Side-chain changes in a minibinder designed against Immunity protein 22

A proline, set in a loop among several aspartates, marks the surface of Immunity protein 22 from Micromonosporaceae that this 92-residue helical minibinder faces. All structures here are predicted, and the changes in binding are computed from them rather than measured.

The target sequence is: MRYQIHFEGELPADALRRFLHQEYGVASEAVYVGRIEDRAVDDPRPVAMLTPPDEDEGFGWILTGDTALADATGQGERDLAVTLARTFGVRALVDDGSIHPDRWLLVSTDGSSGRVLTDEDAAADGDLRIVHALEPISGEPQLAVVPPPEWTRDW

The starting binder is: MDVYEAVREFKEKLDDVAEQKEFFIDLLAKVAEQGDEELEEAVLSFIYEVLDNIEDLNSEAKRFLFKLIRRIPLLSEEEADRLFDRLERKYR

Predicted starting complex, target first:
Amino acid sequence: MRYQIHFEGELPADALRRFLHQEYGVASEAVYVGRIEDRAVDDPRPVAMLTPPDEDEGFGWILTGDTALADATGQGERDLAVTLARTFGVRALVDDGSIHPDRWLLVSTDGSSGRVLTDEDAAADGDLRIVHALEPISGEPQLAVVPPPEWTRDW
Amino acid sequence: MDVYEAVREFKEKLDDVAEQKEFFIDLLAKVAEQGDEELEEAVLSFIYEVLDNIEDLNSEAKRFLFKLIRRIPLLSEEEADRLFDRLERKYR
């Protein structure tokens, strides 16, 4: 199991550690917040890692984890993204399962979710910028909905 | 074109990964559709070649490789985690 959850804003490190400890028993020292190159070479692999953006990139706060995080939480990537988006009031993007590199699953702060399209030009610069939703998302009433053409619906 | 030819041609154009978006989409579709062990091994070899030989990947290439690694059934969780760690180190 692999987690890669792109958050629109910062999850404060101490609050994230407390939440994961209180809800799932994850030791605070097993949660790394920072860049991967700044980790000591011999440190144990963290259960969860939160990496800040290099620049002012949209959805640039990236939470990663693997089987240890799955075992601790009992939640898959999408469900954990919903839990954290609601808990911290921060929107998230996760893989939508499609082959399209500019499609994502948006998780709103109320836990509702739906597929969105991101701007391919911004994405070339590492900036995830939502263009519109591909289906209605109840927590995003202001987000325009443009369904994909029927011939690309299963992408 | 079979996937082995596509991978070979892509290796010749590694510096132009951003313009290879349609190649990555085609590769993802073939991996998802076929489930063939020889195809999966060829795709894994391709991923290792890219990670070994390209110092800077643009963000589209990184996202595409991420989607590709997630869709290889032959890949053990430990192998996938090592590939994700290598890919993560190339972000930005």

At the outset, binder helices 2 and 4 meet the target loop from Asp95 to Asp102, while helix 5 lies near target Arg2, Ile36 and Asp66. Each round mutates the best design so far and is compared with it.

In round 1, Val17Asn/Glu60Ile improves predicted binding, and both mutations are carried forward. Glu60, on helix 4, sits near the similarly charged target Asp102, whereas isoleucine rests against target Ala124. On helix 2, Val17 has no stable partner and Asn17 only grazes Ala124. Trading repulsion for nonpolar contact is a plausible cause, although neither mutation is tested alone.

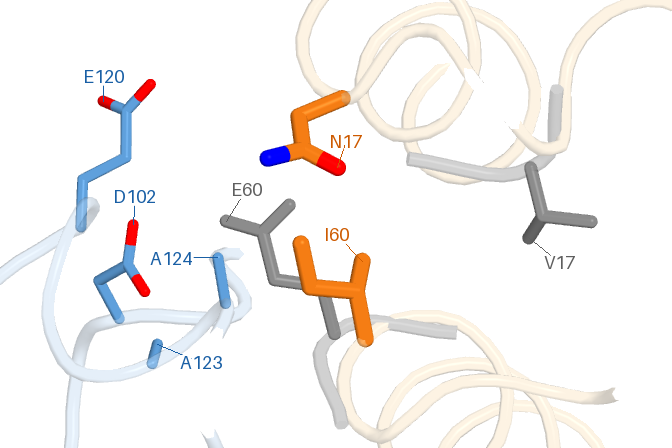
Val17Asn/Glu60Ile near target Asp102, Glu120, Ala123 and Ala124, with old side chains in gray, new ones in orange and target residues in blue. Each close-up shows one of several predicted models, with close polar atoms joined by dashes; the discussion ignores those that don't recur across predictions.

Round 2 introduces Phe66Glu on helix 4, a predicted gain that is retained. The phenylalanine lies against target Gln4, and the glutamate hydrogen-bonds to it, suggesting that this strand residue prefers a polar partner. Binder Arg70 also comes against target Arg2, where a nearby acid may ease the crowding of positive charge.

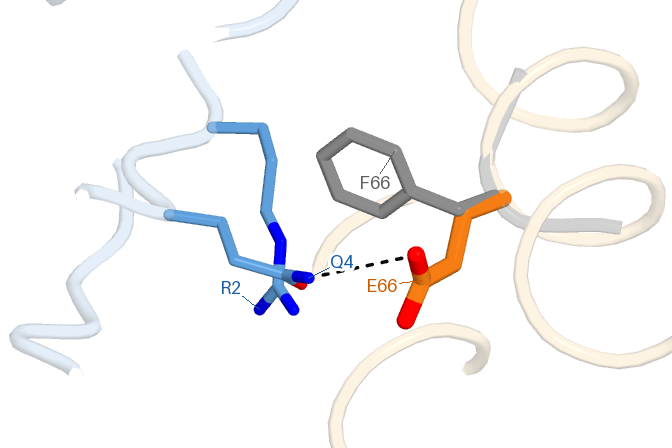
Phe66Glu beside target Arg2 and Gln4.

Ser59Gly, in round 3, is predicted to be beneficial and is kept. Ser59, at the start of helix 4, only brushes target Ala123 and Gly126. Glycine forms a main-chain hydrogen bond with the backbone of target Ala124, and binder Asn58 settles against the same alanine. Removing the side chain probably lets the backbones approach more closely.

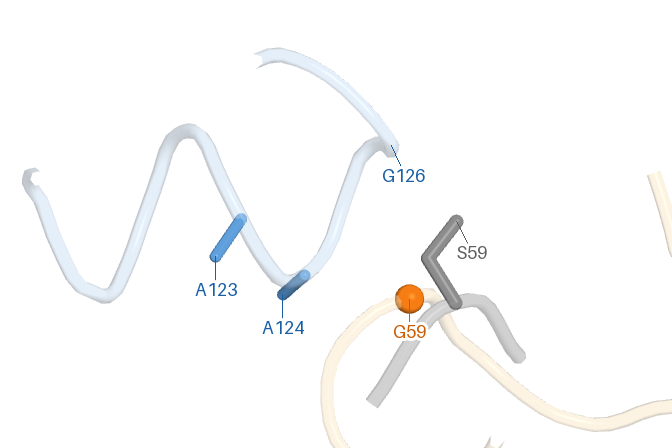
Ser59Gly with target Ala123, Ala124 and Gly126.

Round 4 tests Glu88Gln/Arg92His, which leaves predicted binding essentially unchanged and is not adopted. On helix 5, Glu88 forms a salt bridge with target Arg2, while Gln88 leans on target Ile36. The terminal Arg92 pairs with target Glu37 but sits near target Arg35; histidine makes only glancing contacts. A new salt bridge from binder Asp85 to target Arg39 may offset the lost ones.

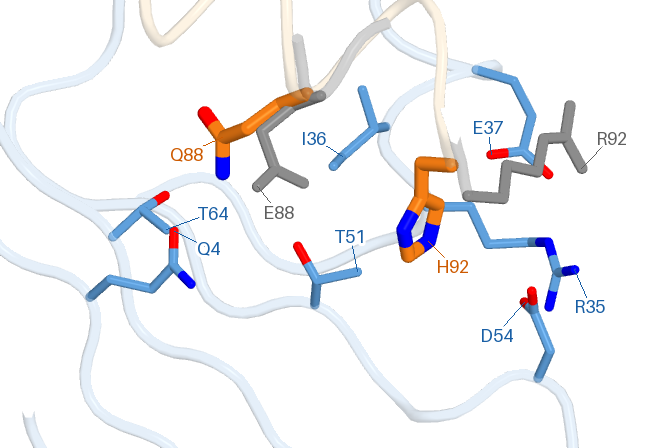
Glu88Gln/Arg92His among target residues including Arg35, Ile36, Glu37 and Asp54.

In round 5, Gly59Met/Arg71Leu brings a large predicted loss and is discarded. The binder adopts a different pose, with Met59 against target Gln4, Ile62 and Thr64 in place of the backbone bond to Ala124. On helix 4, Leu71 touches target Ile99 and Trp155 but cannot reproduce the arginine's hydrogen bond to the target Gly97 backbone. Either the added bulk or the lost donor could be responsible.

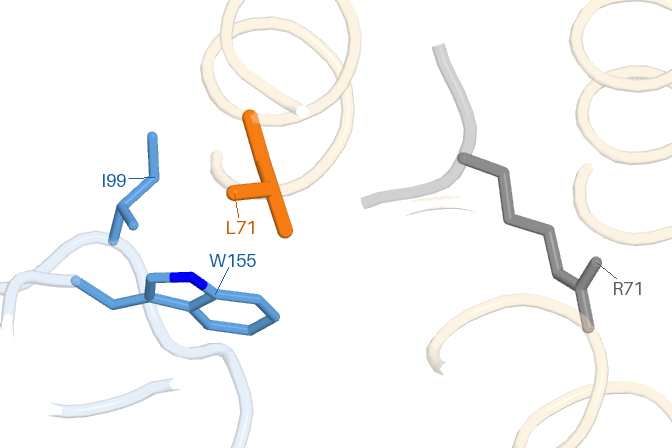
Arg71Leu near target Ile99 and Trp155, with the old binder laid onto the new pose.

Round 6 makes Asp81Asn on helix 5, which is predicted to improve binding and joins the best design so far. Asp81 presses against another acid, target Asp66. Asparagine is similar in size but neutral and able to donate a hydrogen bond, and it bonds to Asp66 while contacting target Arg45. This relief of repulsion likely explains the gain, even though binder Glu77 now approaches Asp66 as it bonds to the target Thr67 backbone.

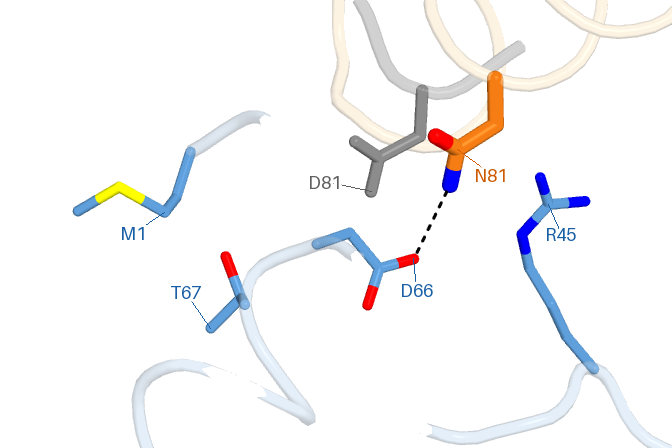
Asp81Asn with target Met1, Arg45, Asp66 and Thr67.

With Lys67Met in round 7, predicted binding is sharply reduced, so the lysine stays. From helix 4, Lys67 forms salt bridges with target Asp95 and Asp96, hydrogen-bonds to the Ser98 backbone and lies along Ile99, His100 and Pro101. The variant cannot be placed on the target with confidence, leaving its contacts unknown. Methionine offers a similarly long, flexible chain, which points to the charged amino group as the critical feature.

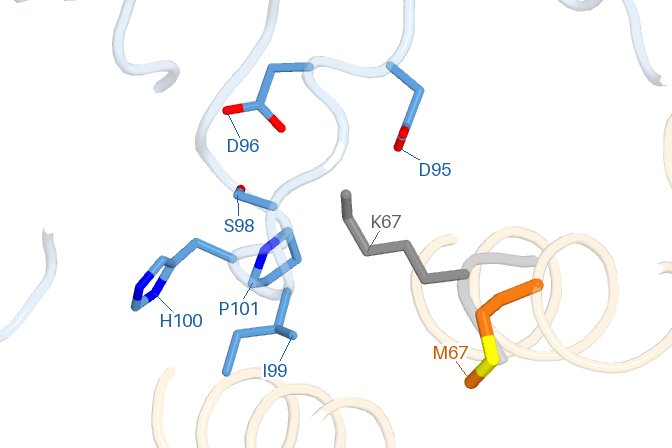
Lys67Met laid onto the earlier design's pose, beside target Asp95, Asp96 and Ser98 to Pro101.

Round 8 combines Lys21Tyr/Glu77His, a pair that is predicted to impair binding and is set aside. Lys21, on helix 2, touches target Pro101 and forms salt bridges with Asp102 and Glu120. Tyrosine reaches the same residues and hydrogen-bonds to Asp102, but carries no charge. On helix 5, position 77 exchanges its hydrogen bonding with target Thr67 for a bond to the target Met1 backbone. The lost salt bridges are a likely cause, though the two effects are not separated.

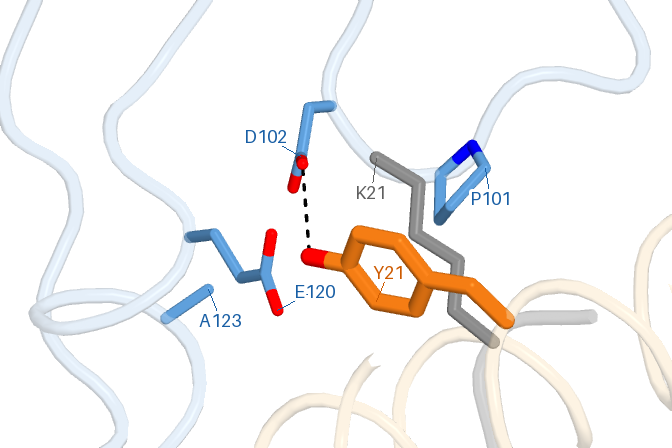
Lys21Tyr with target Pro101, Asp102, Glu120 and Ala123.

Ile25Met/Ala29Ser, in round 9, is predicted to be roughly neutral and is not kept. Both positions lie on helix 2. Ile25 rests on target Pro101 and methionine on Ile99 and His100, while position 29 trades contact with target Trp155 for a hydrogen bond to Arg153. The new contacts appear to be worth about as much as the old.

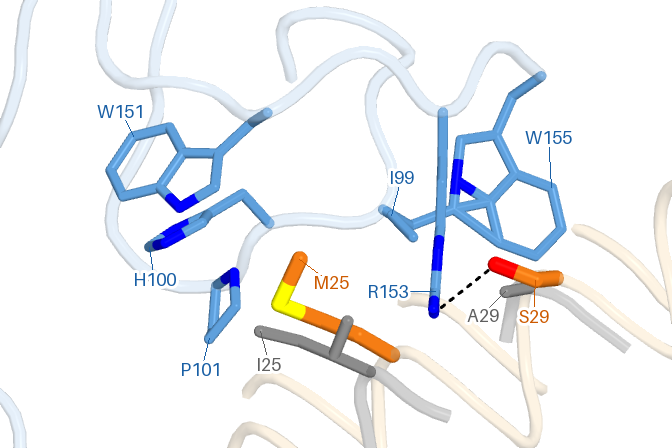
Ile25Met/Ala29Ser near target Ile99, His100, Pro101, Arg153 and Trp155.

In round 10, Lys67Trp/Phe84Asp gives a predicted loss and is dropped. Tryptophan lies against target His100, Pro101 and Trp104 but makes none of the lysine's polar bonds. On helix 5, Asp84 forms a salt bridge with target Arg2, on which the phenylalanine rests. Given round 7, the missing lysine is the likelier cause. Binder Arg70 and Arg71 now pair with target Asp95, which may soften the loss.

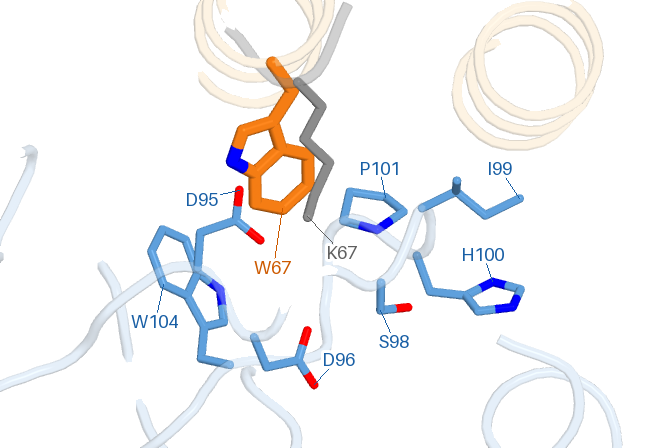
Lys67Trp with target Asp95, Asp96, Ser98 to Pro101 and Trp104.

Round 11 applies the reversion Glu66Phe, which is predicted to be strongly deleterious, and glutamate remains. The ring sits against target Gln4 and Asp95 without the hydrogen bond to Gln4. Binder Arg63 also loses its salt bridge to Asp95, and binder Ile25 its contact with target Pro101. In agreement with round 2, a bulky nonpolar group seems poorly suited to these polar surroundings.

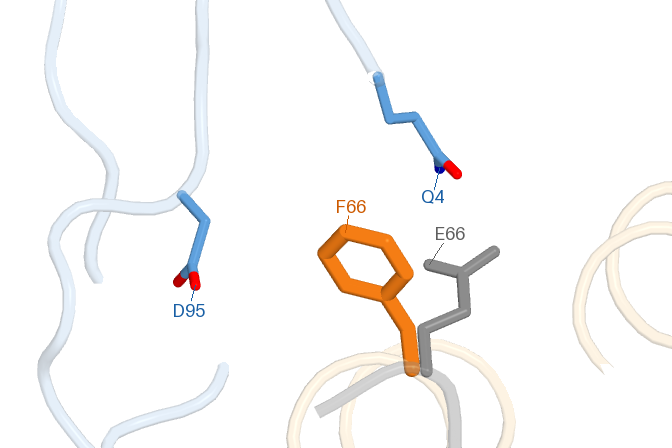
Glu66Phe beside target Gln4 and Asp95.

After Glu88Asp in round 12, predicted binding is about the same, and the mutation is not retained. Glu88 now rests against target Ile36, which the shorter aspartate scarcely reaches. Together with round 4, this suggests that little depends on the exact side chain here.

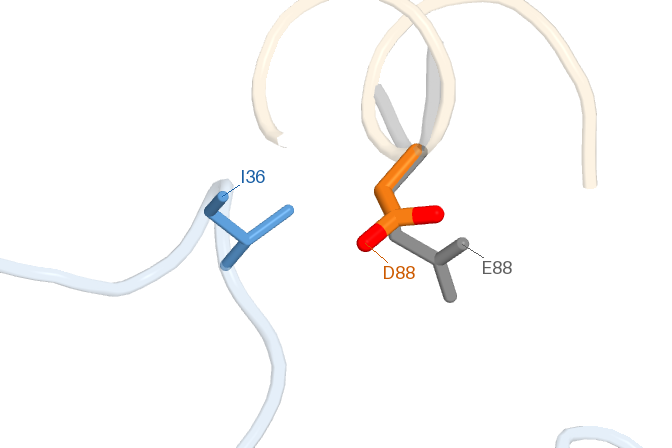
Glu88Asp next to target Ile36.

Round 13 tests Phe64Tyr on helix 4, which reduces predicted binding and is rejected. Both rings lie against target Pro101, and the scattered contact changes elsewhere do not clearly explain the result. One possibility is that the added hydroxyl is partly buried without a partner.

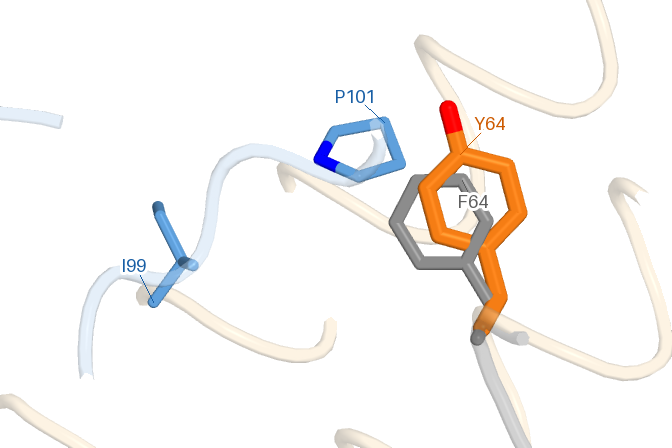
Phe64Tyr with target Ile99 and Pro101.

In round 14, Asn58Ser produces no clear predicted gain or loss, and asparagine stays. Either residue, in the loop before helix 4, contacts target Ala124, so the amide appears dispensable.

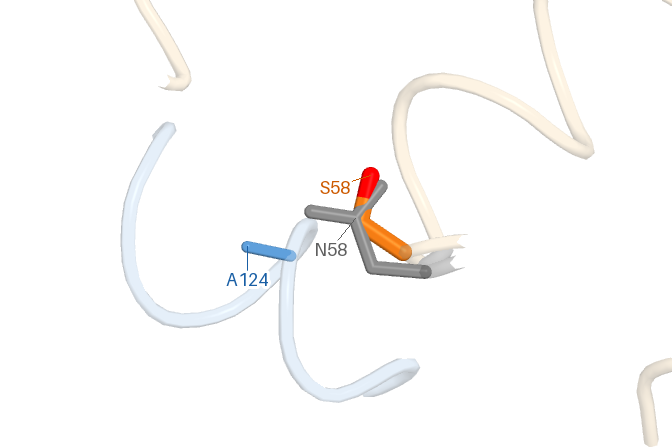
Asn58Ser beside target Ala124.

Round 15 examines Ala29Ser alone, which is predicted to be about neutral and is not adopted. Alanine touches target Trp155, whereas serine only skims target Ile99. The salt bridge from binder Lys67 to target Asp96 also drops out, with no evident cost. As in round 9, either small residue seems acceptable.

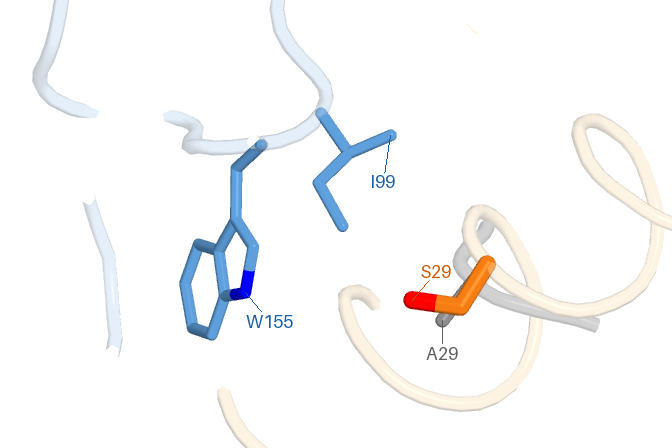
Ala29Ser near target Ile99 and Trp155.

Lys11Arg, in round 16, leaves predicted binding effectively unchanged and is not carried forward. Neither side chain makes a lasting contact with the target from helix 1, and the charge is conserved.

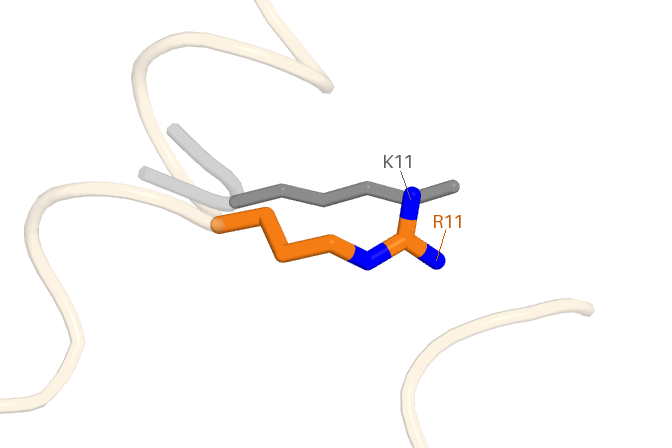
Lys11Arg, with no target residue close enough to be drawn.

The best design overall is the one reached in round 6, carrying Val17Asn/Ser59Gly/Glu60Ile/Phe66Glu/Asp81Asn. Its predicted binding is greatly improved over the start, and its interface is modelled with confidence.

Its sequence is: MDVYEAVREFKEKLDDNAEQKEFFIDLLAKVAEQGDEELEEAVLSFIYEVLDNIEDLNGIAKRFLEKLIRRIPLLSEEEANRLFDRLERKYR

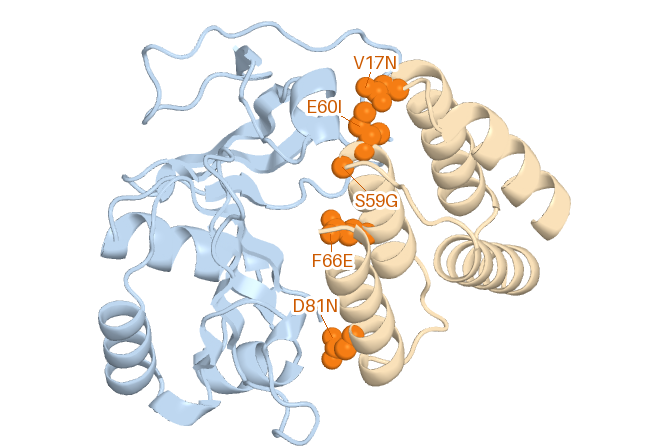
The final complex, with the target in pale blue, the binder in pale orange and side chains that differ from the start as orange spheres.

Against this target, the predictions favor positive charge directed at the acidic loop. The clearest case is binder Lys67, facing target Asp95 and Asp96, with weaker evidence for Lys21, facing target Asp102 and Glu120. Binder Arg63 and Arg71 add polar bonds to the loop, while Ile25, Leu28 and Phe64 cover its nonpolar Ile99 and Pro101. Beside target Ala124, the preferred arrangement is glycine at binder position 59 and probably a nonpolar residue at 60. Glutamate at 66 suits target Gln4, and a neutral amide at 81 suits target Asp66.

The predictions disfavor removing the charge at binder position 67, placing phenylalanine at 66 or tyrosine at 64, and setting an acid at 81. Bulk at 59, loss of Arg71 and an acid at 60 are also suspect, although each is seen only in a double mutation. Binder positions 11, 25, 29, 58, 88 and 92 tolerate the substitutions tried, with no predicted benefit.